The target is a DUF1735 domain-containing protein from Alistipes.

Target sequence: MRTIVTFFSVLLLACGAASCQKADSERPWGSAVIYMPQAGYTPYAVPNGGTAQQSNKNYRIDTQAGKVHIFLGIYRAGLAELQAYTVSVSVGSTPLDGTVLLPGRAYTLPSSVSCPDGKRDATFFLTVDIAYLKANADKDFSLPVTISDPTRYALNDKLTTTQVRIDTSELLSKEGL

Starting antibody Fv, with the heavy chain (HC) and light chain (LC) each numbered sequentially: VH: QVQLVQSGAEVKKPGSSVKVSCKASGGSISKYIVSWVRQAPGQGLEWMGWIIPKYGIPNYAQKFQGRVIITADESSNTAYMELNSLKSEDTAVYYCAKDLNPIYQIIGGQHKVILAIWGQGTMVTVSS VL: DIVLTQTPLSLPVSLGDQASISCRSSQSVVDLNENDLLHWYLQKPGQSPKLLIYKASNRASGVPDRFSGSGSGTDFTLKISRVEAEDLGVYFCSQDTGEGDATFGAGTKLELK

The predicted pose of the binder on its target:
Amino acid sequence: MRTIVTFFSVLLLACGAASCQKADSERPWGSAVIYMPQAGYTPYAVPNGGTAQQSNKNYRIDTQAGKVHIFLGIYRAGLAELQAYTVSVSVGSTPLDGTVLLPGRAYTLPSSVSCPDGKRDATFFLTVDIAYLKANADKDFSLPVTISDPTRYALNDKLTTTQVRIDTSELLSKEGL
Amino acid sequence: QVQLVQSGAEVKKPGSSVKVSCKASGGSISKYIVSWVRQAPGQGLEWMGWIIPKYGIPNYAQKFQGRVIITADESSNTAYMELNSLKSEDTAVYYCAKDLNPIYQIIGGQHKVILAIWGQGTMVTVSS
Amino acid sequence: DIVLTQTPLSLPVSLGDQASISCRSSQSVVDLNENDLLHWYLQKPGQSPKLLIYKASNRASGVPDRFSGSGSGTDFTLKISRVEAEDLGVYFCSQDTGEGDATFGAGTKLELK
Repeated sequence: MRTIVTFFSVLLLACGAASCQKADSERPWGSAVIYMPQAGYTPYAVPNGGTAQQSNKNYRIDTQAGKVHIFLGIYRAGLAELQAYTVSVSVGSTPLDGTVLLPGRAYTLPSSVSCPDGKRDATFFLTVDIAYLKANADKDFSLPVTISDPTRYALNDKLTTTQVRIDTSELLSKEGL
Repeated sequence: QVQLVQSGAEVKKPGSSVKVSCKASGGSISKYIVSWVRQAPGQGLEWMGWIIPKYGIPNYAQKFQGRVIITADESSNTAYMELNSLKSEDTAVYYCAKDLNPIYQIIGGQHKVILAIWGQGTMVTVSS
Repeated sequence: DIVLTQTPLSLPVSLGDQASISCRSSQSVVDLNENDLLHWYLQKPGQSPKLLIYKASNRASGVPDRFSGSGSGTDFTLKISRVEAEDLGVYFCSQDTGEGDATFGAGTKLELK
């Protein structure tokens, strides 16, 4: 709900050369915010729908490494200059209903992600061992992945956690593993 | 099917602002990303930015940062684009457009811009 | 930003002709899923643009099968197997890889001889 923001943003622009420093704190439409694009899914599913040829897969199979690379991202929206930023990455401990929390030994995840100058976004991966999934095909897994502590800009507090869900037997079957 | 209807043509003086509306019917604006694109007379297309109305998250093309404000009002099912400090070079038809449905529009950190449904356009003329 | 170069800028045809329009990008438009993020729009005289082809080769809803898109990486082609009167107008390619802002080609005007 941003009624005050719209009012003050218009006033700031109308002010021109006047000092509008207090209007900056009251312009969330113009503020640069970082979020996870996947956080809008409930859940972020692996596998996702469609055929491999026709779908925007949430993941990629790396058969040489024996890994599933699950695509995650950060994105900076808003008006500010495109300067580099870094966020911390952490995981939660509460699995989705009907799933087991993905144990730390089954995956890798960076502890931070950086976006360079001039760019809005960066991609990072939740990388999961295929061997672990094969050995546990009777279970489905989930992992909450959270961004925090940006070096620049603010977070959109509604979109900081992605609930990754792995439907294990479905994934193995769909990918011929 | 969603339809997008834009506000009427406007004539503006240099230095002023314009706010163009884009009302959706046949579906909720909150299910989509809405982009704004302009076309100067006899010229090509130029993407200005988008908004995710569900979360109130705008994004702006680098060229328009600092002058454009994109907003949405879910209760009226309407998106808005405001362009400030108008110059004669801003004379153009301004279009709103909705993306294809969202599950196929995001990979990693990237939002896609595939504009499936377009409004009728709003002519904005900037002259002294 | 990625520059899209369309050729030709003007394409005179007779009705029933085959037509071919090229779009070359300054760098690869392939995403992490190996999709080519290259799209085609038609703007008929006095109308808004309309989506024809997305992700290089997928026809949008309601687009006749005489339209086809092909290509990969940096080189893309839109073909019209038999030009009809309603196909006249300006064709734009676009990209949205996230390397800079989304951009459009300058357009190719398909017009009668």

All structures and binding effects described here came from computation rather than experiment.

## Mutant 1

HC Y55F + LC L32Y, in CDR-H2 and CDR-L1, ranked far lower than the starting design, which remained the current lead. HC F55 kept the tyrosine's contact with target L159 and added Y35 and G40. LC Y32 stayed against target F71 and T123, reached F125, and hydrogen-bonded through its backbone to R60. These added contacts did not explain the drop, although HC I57 left target Y35 and HC N59 lost its packing against R120. Neither mutation could be blamed individually.

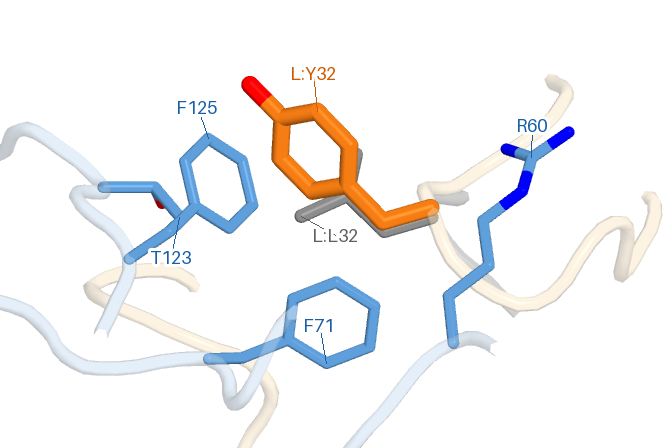
LC L32Y is shown with the old side chain in gray, the new one in orange, and target R60, F71, T123 and F125 in blue. Dashes in these pictures mark polar contacts in a single prediction; the text goes by what most predictions agree on, which may be fewer bonds.

## Mutant 2

LC D101K, in CDR-L3, was predicted to improve binding and became the current lead. Neither the aspartate nor the lysine touched the target consistently, so the effect of reversing the charge was probably indirect. Elsewhere, HC Y55 gained contact with target Y35 and hydrogen bonds to the backbone of P37 and G40, while HC N59 lost its packing against Y75 and HC Q65 its hydrogen bond to R120.

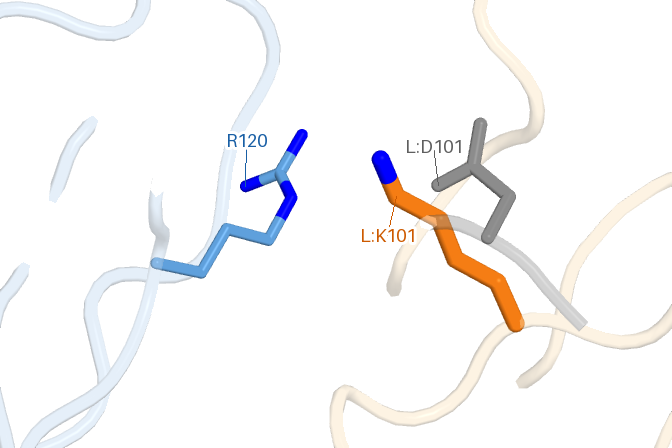
LC D101K is shown with target R120.

## Mutant 3

LC E99S, also in CDR-L3, left predicted affinity about the same and was not kept. The glutamate had formed a salt bridge with target K119 but also sat near the negative charge of D121. Serine removed both interactions and preserved the backbone hydrogen bond to target Y75. The attraction and repulsion may have roughly canceled.

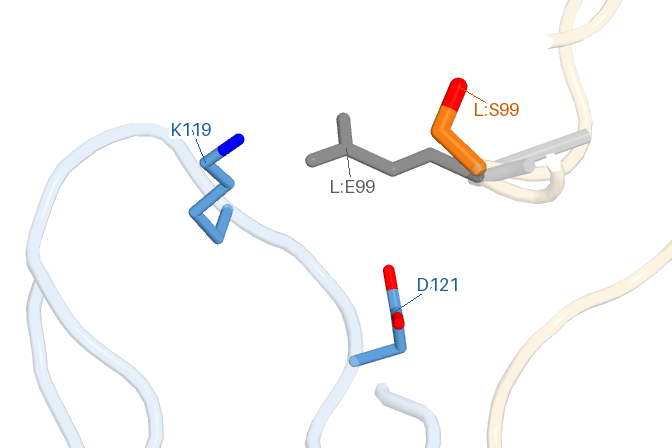
LC E99S is shown with target K119 and D121.

## Mutant 4

HC I107P, in CDR-H3, underperformed the current lead in silico. Isoleucine had rested against target N56 and F71, whereas proline reached only F71, and neighboring HC I106 lost contact with target P37. Proline's compact ring and restricted backbone probably suited this stretch of the loop less well than a projecting hydrophobic side chain.

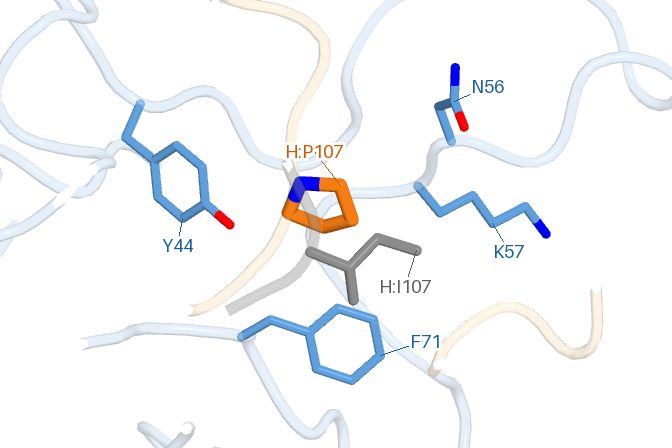
HC I107P is shown with target Y44, N56, K57 and F71.

## Mutant 5

With HC P58A, in CDR-H2, predicted affinity increased, and the mutation joined LC D101K in the current lead. Alanine retained the contact with target W29 and added a backbone-to-backbone hydrogen bond with G78. Proline had made that bond in some earlier models, so a small, less constrained residue may simply have accommodated it more easily. Nearby, HC N59 gained contact with target A77, and HC Y55 moved from Y35, P37 and G40 toward N156 and K158.

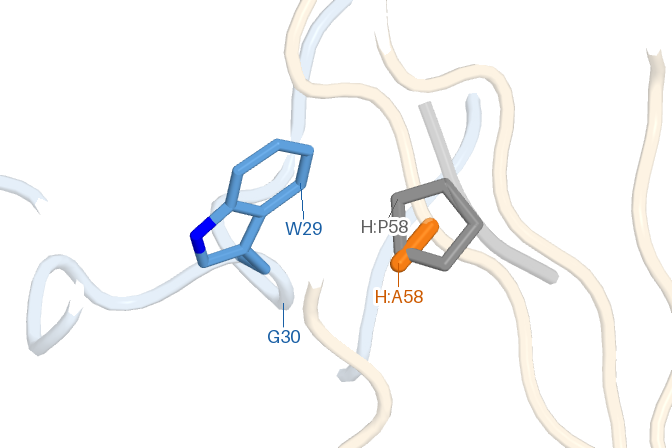
HC P58A is shown with target W29 and G30.

## Mutant 6

LC N33Y, in CDR-L1, was predicted to be very harmful and was dropped. Asparagine had hydrogen-bonded to the backbone of target S55 and K57. Tyrosine lay against target N56, K57 and F71 but made neither bond, and LC N35 also lost its bond to the S55 backbone. The bulky ring probably fitted poorly beside this polar target loop.

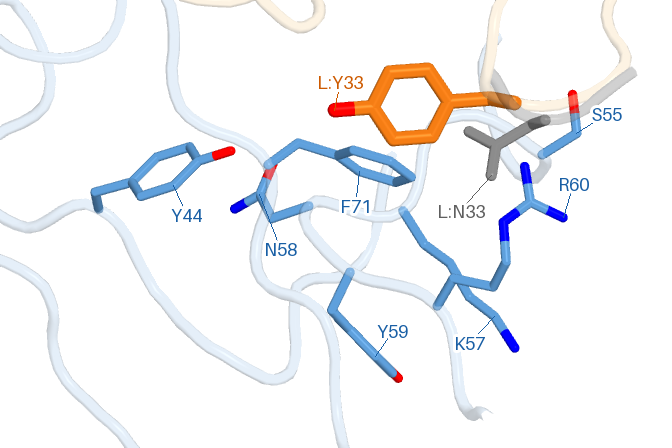
LC N33Y is shown with target Y44, S55, K57, N58, Y59, R60 and F71.

## Mutant 7

HC A58I ranked lower than the current lead, so alanine stayed. Isoleucine preserved the backbone bond with target G78 but touched G30 instead of W29. Farther away, HC I106 lost its backbone bond to target Q38, and LC E99 its salt bridge with K119. A larger, branched side chain seemed to sit less well beside target W29 than a methyl group.

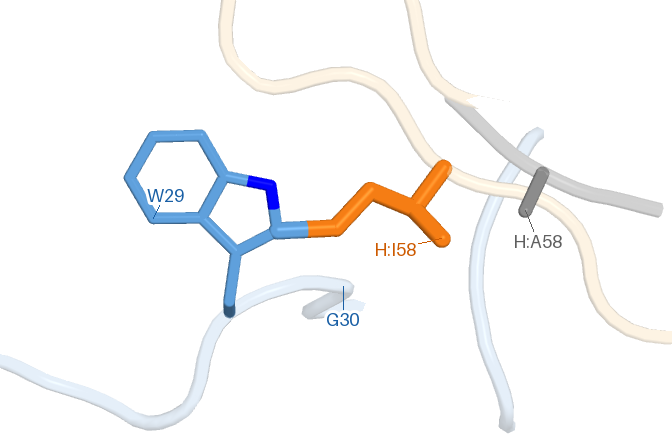
HC A58I is shown with target W29 and G30.

## Mutant 8

HC G109L + LC E99A, in CDR-H3 and CDR-L3, was predicted to impair binding and was not carried forward. HC G109 had hydrogen-bonded through its backbone to target T123. Leucine replaced that bond with packing against F71, L72 and T123, and the binding pose shifted. LC A99 kept the backbone bond to target Y75 and shed the charge interactions, just as serine had done without penalty. That made leucine the likelier cause, though it was not tested alone.

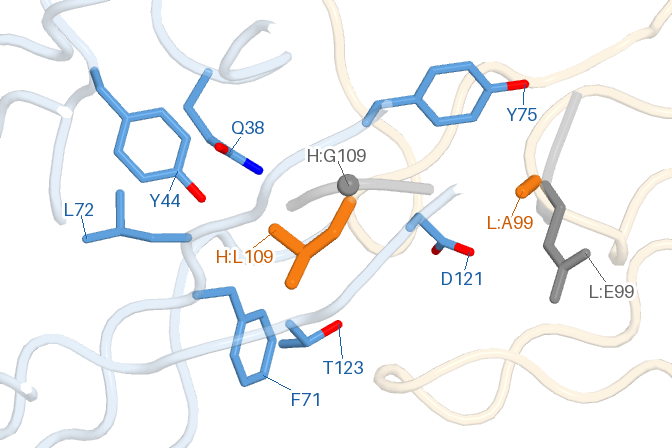
HC G109L + LC E99A is shown with the old binder laid onto the new pose, alongside target Q38, Y44, F71, L72, Y75, D121 and T123.

## Mutant 9

HC L100P + HC I106F, both in CDR-H3, ranked about level with the current lead, which stayed in place. HC position 100 had no lasting contact with the target as either residue. HC F106 still leaned on target P37 but lacked isoleucine's backbone bond to Q38, while HC Q105 gained a hydrogen bond to N56. The mutations could each have been harmless or could have offset one another.

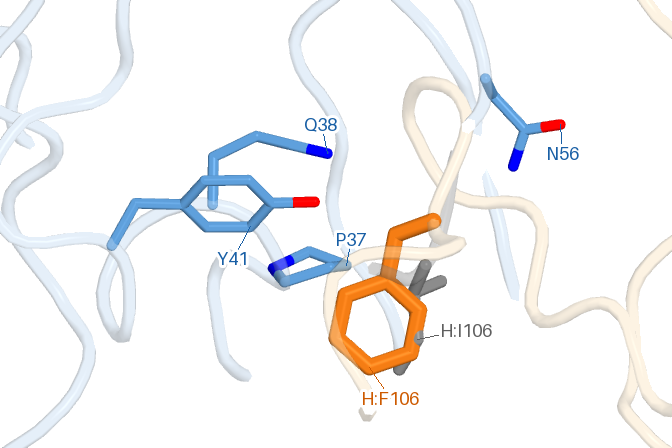
HC I106F is shown with target P37, Q38, Y41 and N56.

## Mutant 10

HC I51V + LC E99W, in CDR-H2 and CDR-L3, underperformed by a wide margin in silico and was discarded. HC V51 maintained isoleucine's contact with target W29. LC W99 lay against target R120 and hydrogen-bonded to D121, but lost both the K119 salt bridge and the backbone bond to Y75, which serine and alanine had preserved. The large ring may have displaced the CDR-L3 backbone, although a contribution from the valine could not be excluded.

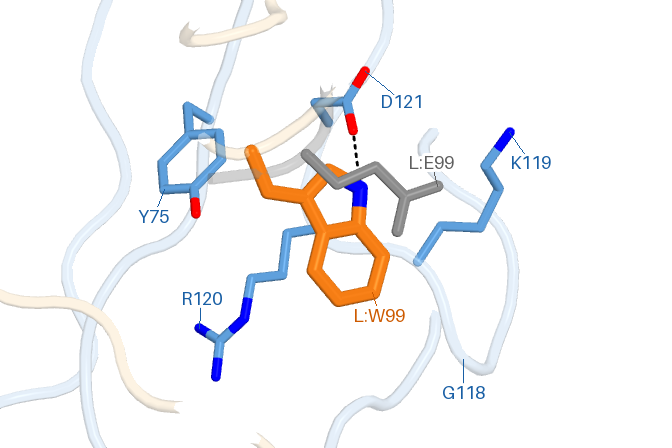
LC E99W is shown with target Y75, G118, K119, R120 and D121.

## Mutant 11

HC L100P + LC E99S outperformed the current lead in silico, and both mutations were carried forward. LC S99 again kept the backbone bond to target Y75 while giving up the salt bridge with K119 and the repulsion from D121. HC P100 made no persistent target contact, but HC I103 gained packing against target Y41, HC N59 against Y75, and HC K31 bonded to the G40 backbone. HC I106 lost its bond to target Q38, and LC N33 its contacts with S55.

Proline may have helped shape CDR-H3 from near its base. However, it was never tested alone, and serine alone had been neutral in an earlier lead, so the credit belonged to the pair.

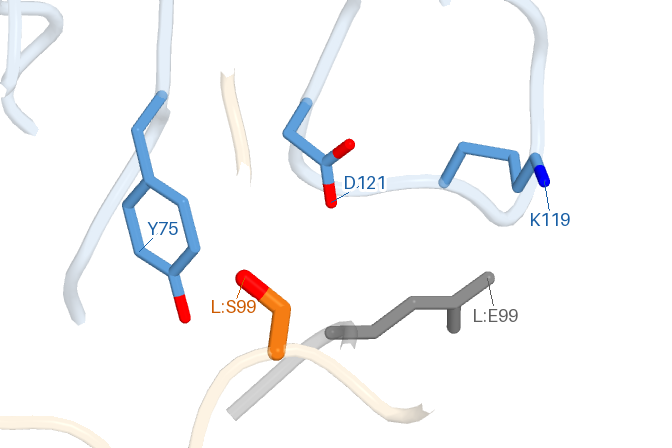
LC E99S is shown with target Y75, K119 and D121.

## Mutant 12

LC N33G was predicted to be harmless but offered no gain, so asparagine was retained. Glycine gave up both the packing against target K57 and the hydrogen bond to its backbone, and CDR-H3 lost contacts with target Q53, Q54 and S55. The asparagine's bonds therefore appeared dispensable, which pointed to bulk as the more likely problem with tyrosine in mutant 6.

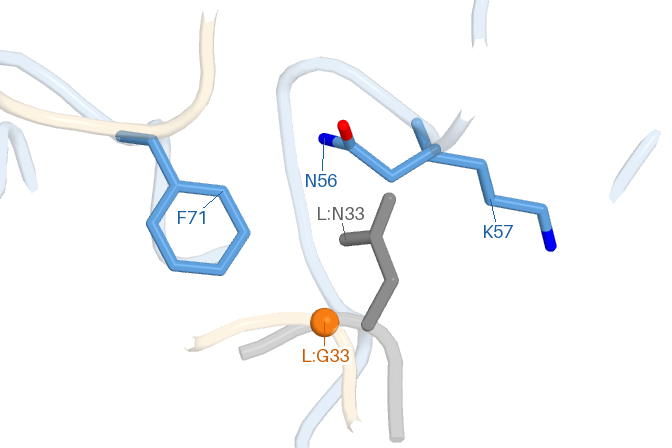
LC N33G is shown with target N56, K57 and F71.

## Mutant 13

Predicted affinity decreased with HC I51F, in CDR-H2, and the current lead was unchanged. Isoleucine had touched target W29, whereas phenylalanine found no stable partner on the target. HC Y55 also lost contact with target K158, and HC N59 with Y75. The rigid ring may have disturbed CDR-H2 where the aliphatic isoleucine and valine had both reached W29.

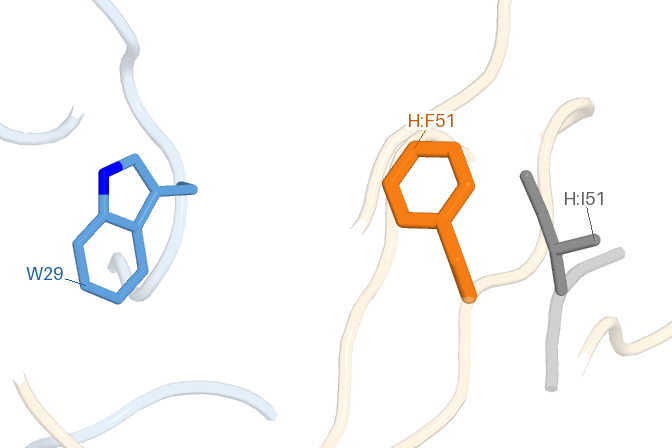
HC I51F is shown with target W29.

## Mutant 14

HC N59E + LC N33Y, in CDR-H2 and CDR-L1, ranked lower and was set aside. HC N59 had hydrogen-bonded to target Y75, R120 and the G78 backbone while packing against Y75, A77 and R120. Glutamate formed a salt bridge with R120 and kept the G78 bond, but lost Y75 and A77, and neighboring HC A58 lost its own bond with G78. LC Y33 again lay against target N56, K57 and F71, exchanging the K57 backbone bond for one to Y59. Because this tyrosine had already been predicted to be harmful alone, the glutamate's effect remained uncertain.

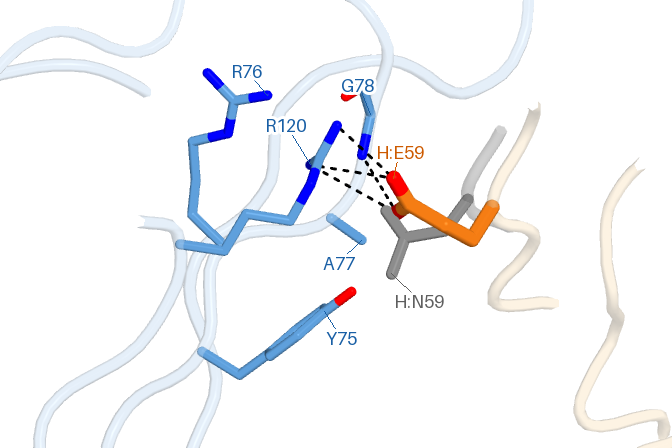
HC N59E is shown with target Y75, R76, A77, G78 and R120.

## Mutant 15

HC N59D was predicted to impair binding, so the current lead kept asparagine. Aspartate held on to the hydrogen bonds with target Y75 and the G78 backbone and made a salt bridge with R120, but no longer packed against Y75. HC I103 also lost target Y41 and Q53, and HC K31 its bond to G40. The salt bridge may not have repaid the cost of partly burying a charge where a neutral amide already hydrogen-bonded well.

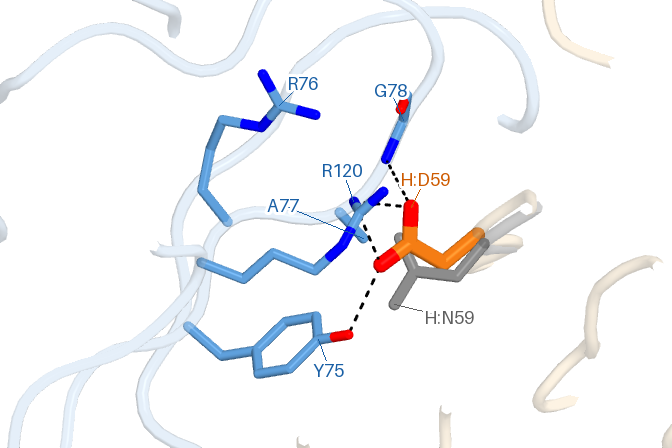
HC N59D is shown with target Y75, R76, A77, G78 and R120.

## Mutant 16

HC G109T, in CDR-H3, caused a large decrease in predicted affinity and was not kept. Threonine contacted target G73, D121, A122 and T123, and a side-chain hydrogen bond to T123 replaced glycine's backbone bond. As with leucine, the pose shifted, and contacts with target G40, A77 and K158 were lost elsewhere. The loop probably needed glycine to lie close against the target strand, leaving little room for either a polar or a hydrophobic side chain.

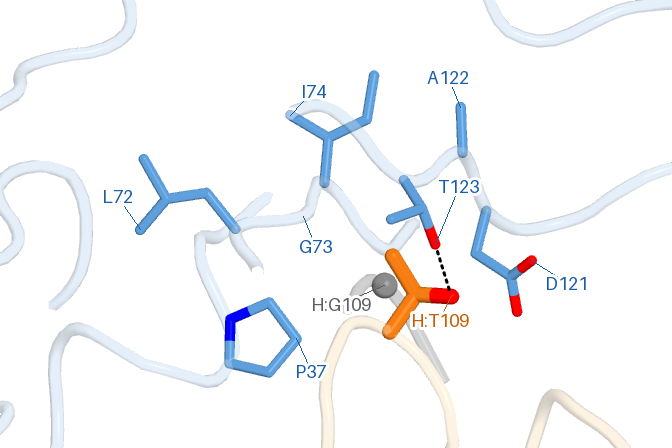
HC G109T is shown with target P37, L72, G73, I74, D121, A122 and T123.

## The resulting design

The best design overall was mutant 11, carrying HC P58A + HC L100P + LC E99S + LC D101K. It ranked far higher than the starting design, and its interface was predicted with confidence.

Final sequence: VH: QVQLVQSGAEVKKPGSSVKVSCKASGGSISKYIVSWVRQAPGQGLEWMGWIIPKYGIANYAQKFQGRVIITADESSNTAYMELNSLKSEDTAVYYCAKDPNPIYQIIGGQHKVILAIWGQGTMVTVSS VL: DIVLTQTPLSLPVSLGDQASISCRSSQSVVDLNENDLLHWYLQKPGQSPKLLIYKASNRASGVPDRFSGSGSGTDFTLKISRVEAEDLGVYFCSQDTGSGKATFGAGTKLELK

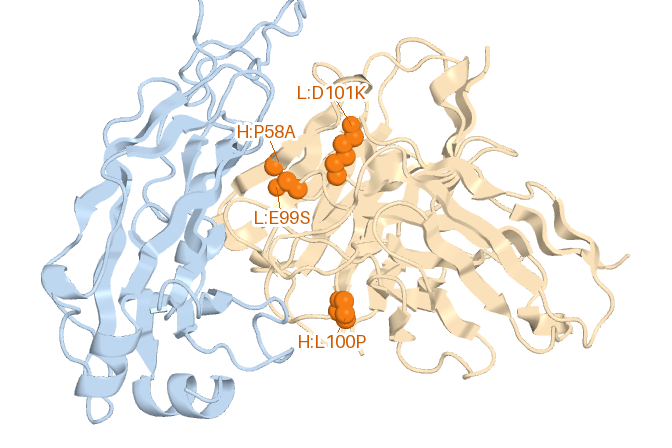
The whole final complex is shown with the target in pale blue, the binder in pale orange, and the side chains that differ from the start as orange spheres.

## What the target wants from a binder

The heavy chain carried most of the modeled interface. Around CDR-H2, aromatic and aliphatic side chains covered the target: HC W50 met Y75, HC I57 met Y35, HC Y55 met K158 and L159, and framework HC Y60 met L79. The predictions favored isoleucine over phenylalanine at HC 51 and a small alanine at HC 58, both near target W29. At HC 59 they favored a neutral amide linking target Y75, G78 and R120.

In CDR-H3, HC residues 103 to 106 engaged target P37, Q38, Y41 and the Q53 to S55 loop, while HC H111 contacted Y35 and Y75. The predictions favored isoleucine over proline at HC 107, against target N56 and F71, and glycine at HC 109, with its backbone bonded to T123.

On the light chain, they favored keeping LC L32 against target F71 and T123, and a small residue at LC 33. Serine at LC 99, which preserved the backbone bond to target Y75, was favored in combination with HC P100. Lysine was preferred to aspartate at LC 101, despite making no lasting contact.

The predictions argued against aromatic bulk at HC 51 and LC 33, and less certainly at LC 32 and LC 99, where it was tested only alongside another mutation. They also disfavored a branched residue at HC 58, an acid at HC 59, and either side chain tried at HC 109. Overall, they favored small side chains that preserved close backbone contacts over larger ones that merely touched more of the target.